Scientist: How does a minibinder grip a surface crowded with hydroxyls, amides and charges of both signs, all of which water already satisfies? The target is a transcriptional repressor from the Terrabacteria group.

Target sequence: MDLKERYFNKIRSERLRLTNSRKAMIEILEDKHLTFKEIQKALANRGFYNVSTIYNNLEFLMEHKMVVEIYINNVKYYDLAMDNPMHSADSHIHVMNKQTNEITEINSPDIFDYLMEHEAFKDLDLEYIRIIVSANKKK

Starting binder: MDDGARLLAIDNLIAELFRRYPGNRNAYAVMYALYRGAAAQLRADPDFELPEGMDRAQVIEAWEDNADEILERIRKLDQ

Backbone model:
């Protein structure tokens, strides 16, 4: 099943409204993380020019744990909650390349499984783990 | 102020309310009234000029959807 369709089906199953602007928001965030300005530009390209719509939909999606805020090098990004929208275990590691300022993703569910089950957290009911790596490319 | 600038001013006011008063019931009530009023004006006045590139039907749909969403949030706060 397409990633966006998982989110659409979740909204429908909870009897929540799936507006065209919500569909567009989920679609532009598929497989990437965007700043607010990048969201605004992407939505304008789809005919959604009103900035208040962005705030309205981000508030909705974050309340329902479908979007999360992440900070990479003091910049706020918005990202879909990839593996479990209701409880957000993000299996993607975000790698900041300090030489190019590019952000890439490593998909490593085994690292997250190891951390989620680690003894250090035994007394905690974990909601999510986020891993952000700052690195330079090796010589 | 032309019609397009008035539309953008209303939109920016709503955005400011989201930024300054997150989760505030009274702010939501003001947002609801602004969305409904602006959408109703667009429906009632086919000569209302939108900024270049904006589709009238999409703006009306988005603002009515936004109003419905705000009403749901007010309802949740009142529970």

Colleague: It needs to replace that water with well-placed partners. Every structure and verdict on binding here comes from prediction, not measurement. Each mutant binder is built from and compared with the template, the best design so far.

Scientist: Take E69->A with R73->E. In binder helix 3, E69 pairs with target R22 and touches F60, while R73 bonds to target N56 and E59.

Colleague: The pair is predicted to be severely damaging. No reliable pose emerges. Losing the salt bridges and placing an acid near target E59 could both contribute.

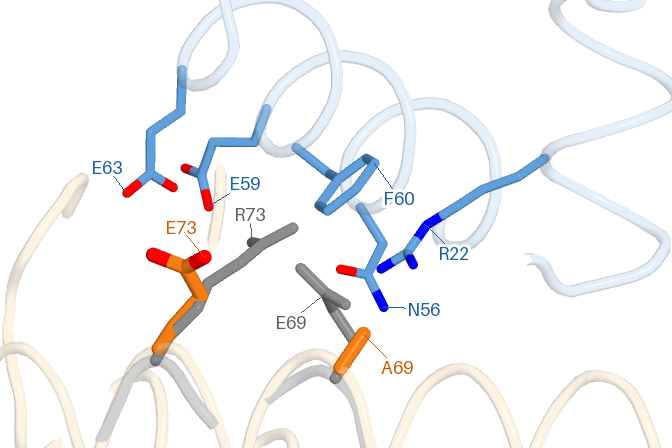
E69->A and R73->E on the template's pose, with old side chains gray, new ones orange, and target R22, N56 and E59 blue. The close-ups each come from a single predicted structure, whose polar contacts are dashed; the text counts only contacts that most of the models share.

Scientist: And D11->R? In helix 1, D11 hydrogen-bonds to target S52 and the backbone of V51 and S52.

Colleague: The calculation strongly disfavors it. Docking becomes uncertain, probably because backbone NH groups at the start of a target helix suit a small acceptor, whereas arginine is a long donor.

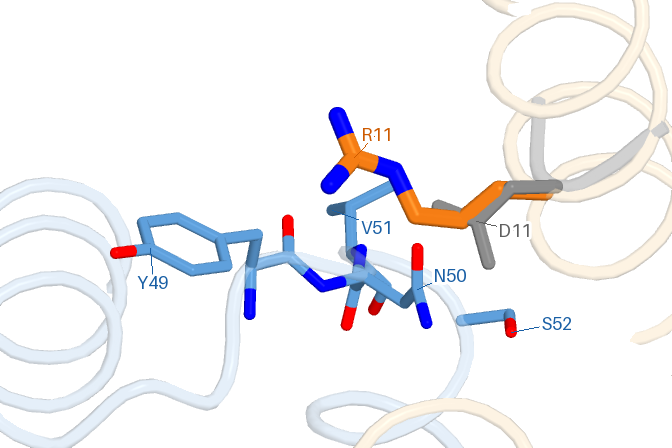
D11->R on the template's pose, beside target N50, V51 and S52.

Scientist: What about W63->F and K76->R? W63 rests against target N50, and K76 pairs with target E63.

Colleague: They are predicted to strengthen binding, and both enter the template. Those contacts persist, while binder Q58 gains a hydrogen bond to target G47 and binder G53 loses one to target Y49. That exchange doesn't clearly explain the gain.

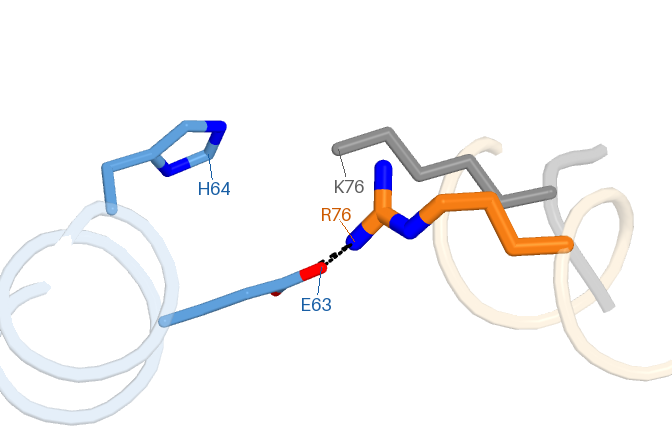
K76->R beside target E63 and H64.

Scientist: F18->Y? This helix 1 ring lies against target Y55, N56 and E59.

Colleague: The modelled interface deteriorates sharply. The binder docks differently, with its Y18 against target G47 and Y49. The original site may not accommodate the added hydroxyl.

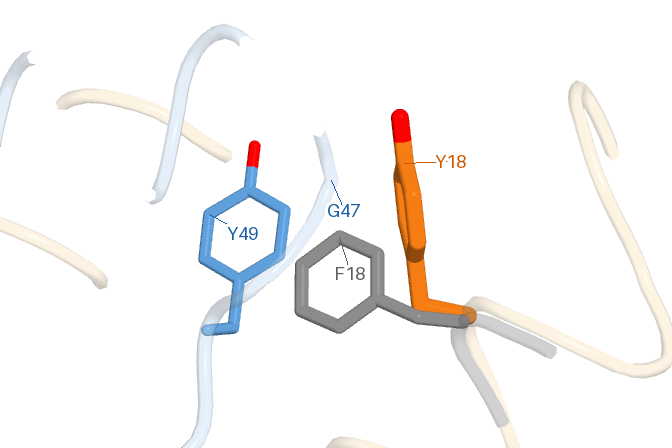
F18->Y near target G47 and Y49, with the old binder laid onto the new pose.

Scientist: Y35->T with R73->Y? Y35, in helix 2, hydrogen-bonds to target S52, and R73 links target N56 and E59.

Colleague: Binding is predicted to weaken greatly. Binder T35 makes no lasting contact, and Y73 still bonds to target N56 but forms no salt bridge. Lost reach and lost charge may both matter.

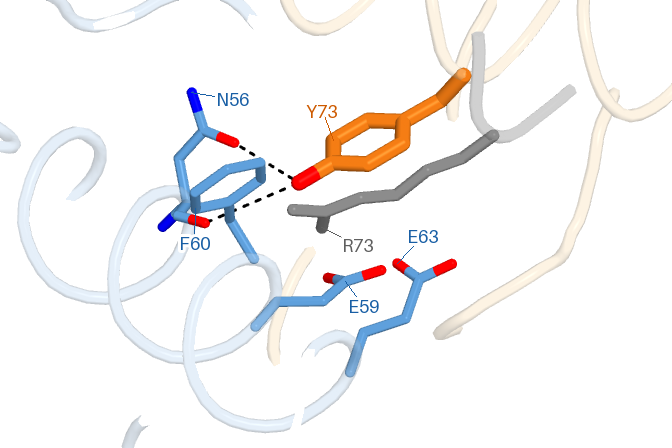
R73->Y beside target N56 and E59.

Scientist: F18->K, G53->I and N66->L? F18 covers target Y55, loop residue G53 grazes target Y49, and N66 in helix 3 bonds to target T53 and N56.

Colleague: This mutant is heavily disfavored by the calculation. It has no dependable pose, perhaps because a packing position becomes charged while a hydrogen-bonding position becomes nonpolar.

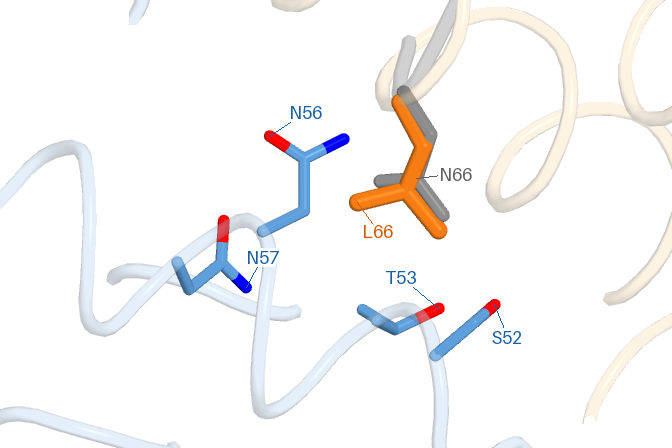
N66->L on the template's pose, near target T53 and N56.

Scientist: D11->L, Q58->D and N66->E? D11 and Q58 bond to the target backbone, and N66 to target T53.

Colleague: Together they are predicted to be highly damaging. The binder's placement is unresolved. Leucine cannot reproduce aspartate's hydrogen bonds, a plausible cause, though the new acids may share the blame.

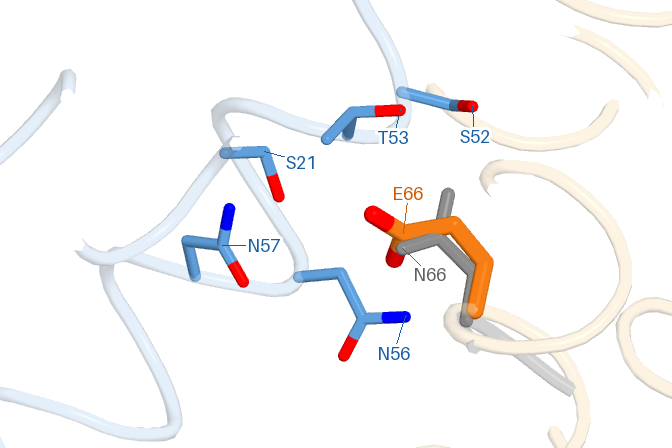
N66->E on the template's pose, near target S21, T53 and N56.

Scientist: F18->D, Q58->N and N66->H? Their present target partners include Y55, G47 and T53, respectively.

Colleague: The calculation strongly disfavors the combination. No convincing complex forms. Trading a packed ring for a carboxylate is probably costly, but its effect isn't isolated.

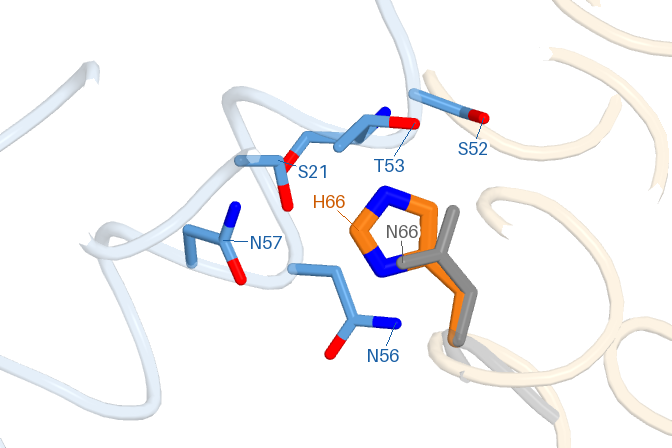
N66->H on the template's pose, near target T53 and N56.

Scientist: M54->Q? This loop methionine leans on target Y49.

Colleague: The modelled interface improves, so Q54 joins the template. It leans on the same tyrosine, leaving the gain unexplained by contacts. An amide may suit a partly wet edge.

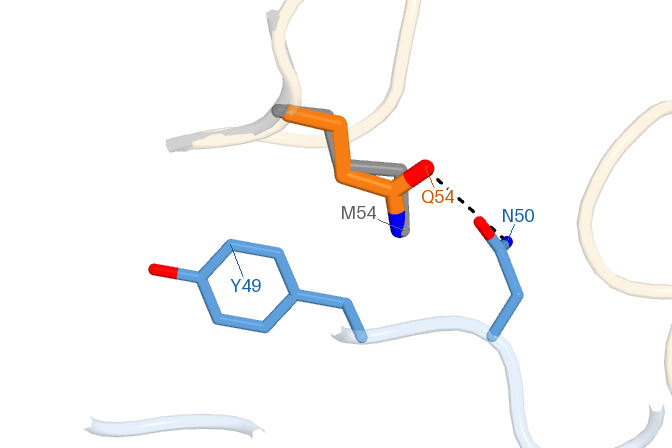
M54->Q beside target Y49 and N50.

Scientist: N66->Y with R73->H? N66 sits against target T53 and N56, and R73 pairs with target E59.

Colleague: They are predicted to weaken binding substantially. Binder Y66 bonds to target T53 and reaches S21, while binder H73 bonds to target E63. Neither holds target N56 or E59, which may be the cost.

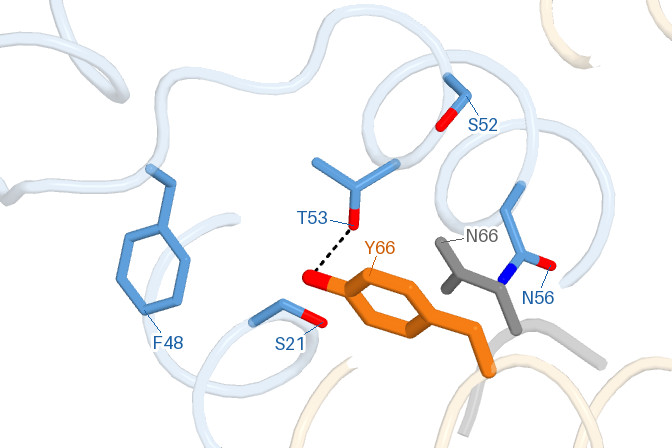
N66->Y among target S21, T53 and N56.

Scientist: F18->R, M31->V and Q41->E? F18 contacts target Y55, N56 and E59; the others, in helix 2, have no consistent target partner.

Colleague: The modelled interface deteriorates badly. Binder R18 bonds to target N56 and pairs with E59, but no longer covers Y55, and binder Y28 loses its bond to target E59. New polar contacts apparently don't repay those losses.

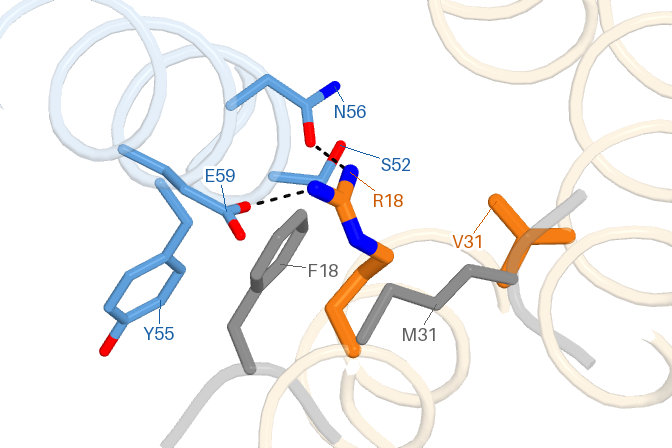
F18->R and M31->V near target Y55, N56 and E59.

Scientist: A62->E, E69->D and R76->K, all in helix 3? A62 only brushes target T53. E69 pairs with target R22 but lies near the acidic target E63, which binder R76 engages.

Colleague: The set is predicted to be advantageous and becomes the template. Binder E62 hydrogen-bonds to target N50 and T53. Binder D69 pairs with target R17 and R22 and bonds to N56, while binder K76 keeps the salt bridge. Added bonds and relieved repulsion probably help, though no single mutation can be credited.

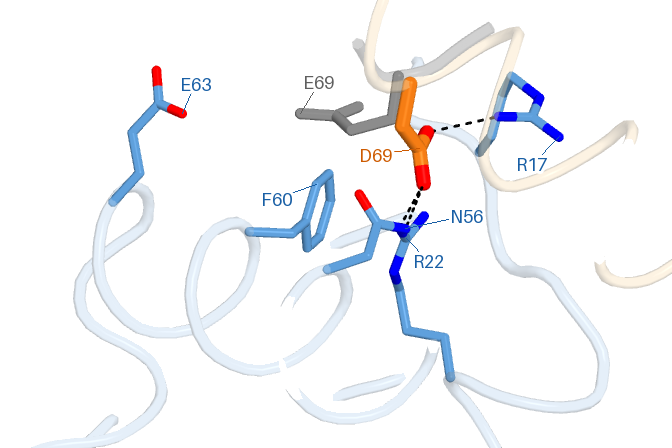
E69->D among target R17, R22, N56 and E63.

Scientist: E62->D with F63->L? Both residues touch target N50, and E62 also bonds to target T53.

Colleague: They are predicted to be tolerated, with little change, so the template stays. Binder D62 keeps the bond to target T53 and meets F48, perhaps offsetting the reduced contact with target N50.

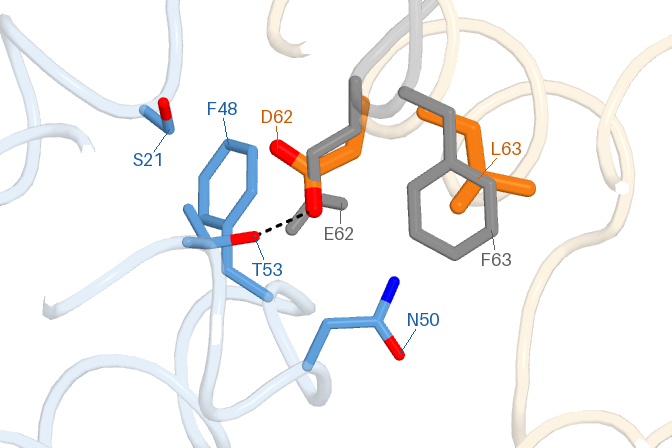
E62->D and F63->L near target F48, N50 and T53.

Scientist: F18->A with D69->E? F18 spans target Y55, N56 and E59, and D69 pairs with target R17 and R22.

Colleague: The calculation disfavors this mutant. Binder A18 reaches only target Y55, while binder E69 loses target R17 and approaches E63 again. Either change could be responsible.

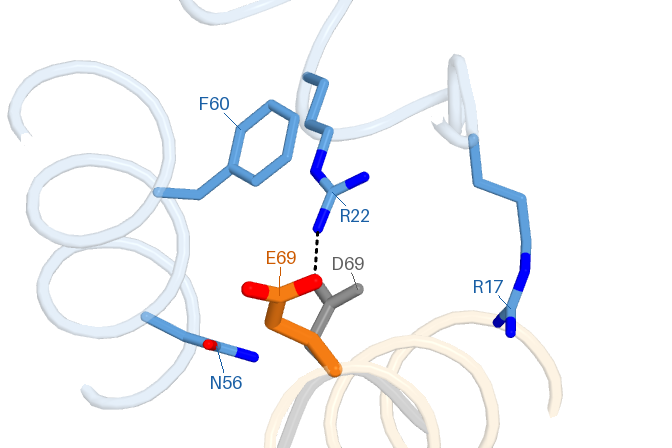
D69->E near target R17, R22, N56 and F60.

Scientist: And D69->E with E62->V, replacing the acid that bonds to target N50 and T53?

Colleague: Binding is predicted to weaken. Binder V62 nestles against target F48 and T53 without hydrogen bonds, and binder E69 again misses target R17. This hints that the shorter acid fits position 69 better, without isolating it.

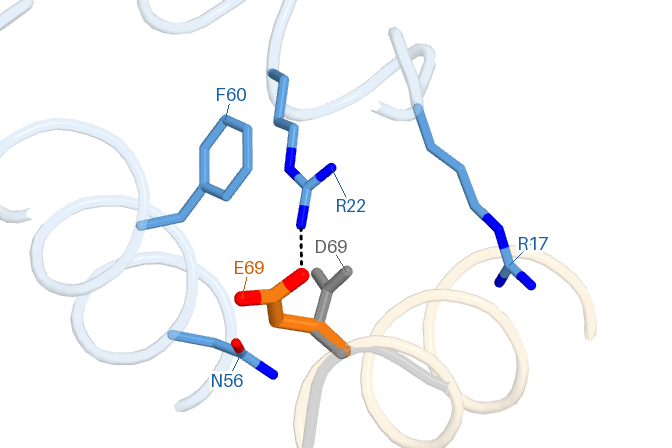
D69->E beside target R17, R22 and N56.

Scientist: R19->Y? In helix 1, R19 lies against target Y55 and hydrogen-bonds to it.

Colleague: The calculation is essentially indifferent, and R19 stays. Tyrosine keeps the packing without the hydrogen bond, suggesting that this bond is dispensable.

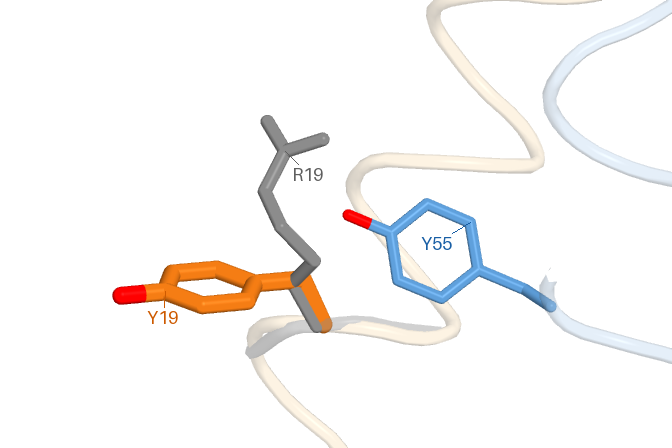
R19->Y beside target Y55.

Scientist: F18->L, Y28->H and R73->Y? All of these residues touch target E59.

Colleague: The combination is predicted to be damaging. Binder L18 contacts target Y55 and N56, and binder H28 still bonds to target E59, but binder Y73 merely skims the surface. Reduced packing and the missing salt bridge are likely contributors.

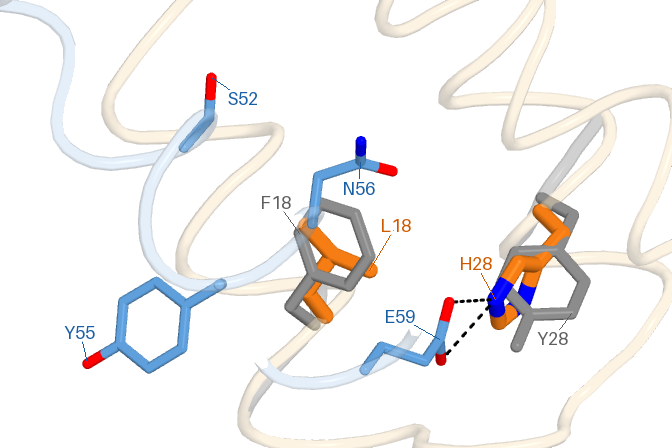
F18->L and Y28->H near target Y55, N56 and E59.

Scientist: Which design comes out best?

Colleague: The one carrying M54->Q, A62->E, W63->F and E69->D, with lysine restored at 76. The calculation strongly favors it over the start.

Final binder: MDDGARLLAIDNLIAELFRRYPGNRNAYAVMYALYRGAAAQLRADPDFELPEGQDRAQVIEEFEDNADDILERIRKLDQ

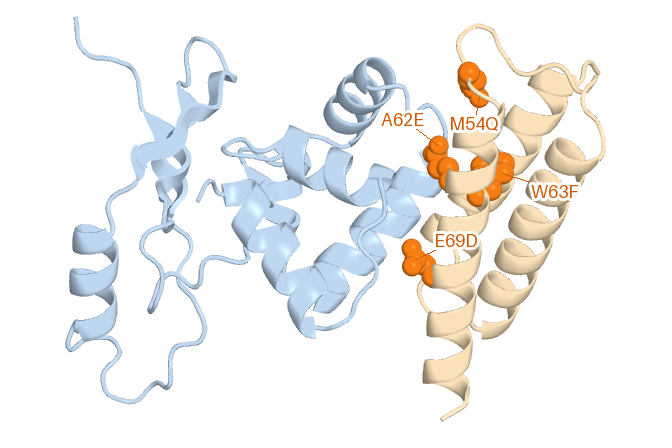
The final complex, with the target pale blue, the binder pale orange, and side chains that differ from the start as orange spheres.

Scientist: So what does this target want from a binder?

Colleague: The predictions favor closely fitted polar groups around a nonpolar ring. Binder D11 caps the target helix at V51 and S52, with binder Y35 also reaching that serine, and binder F18 covers target Y55, N56 and E59. Along binder helix 3, they favor an acid at 62 for target T53, asparagine at 66 for T53 and N56, aspartate at 69 for R17 and R22, arginine at 73 for N56 and E59, and a positive charge at 76 for E63. Much of this rests on combined mutations. Binder positions 19, 54 and 63 accept some variety.

The predictions argue against arginine or leucine at binder position 11, a hydroxyl or charge at 18, bulkier residues at 66, and giving up the positive charge at 73.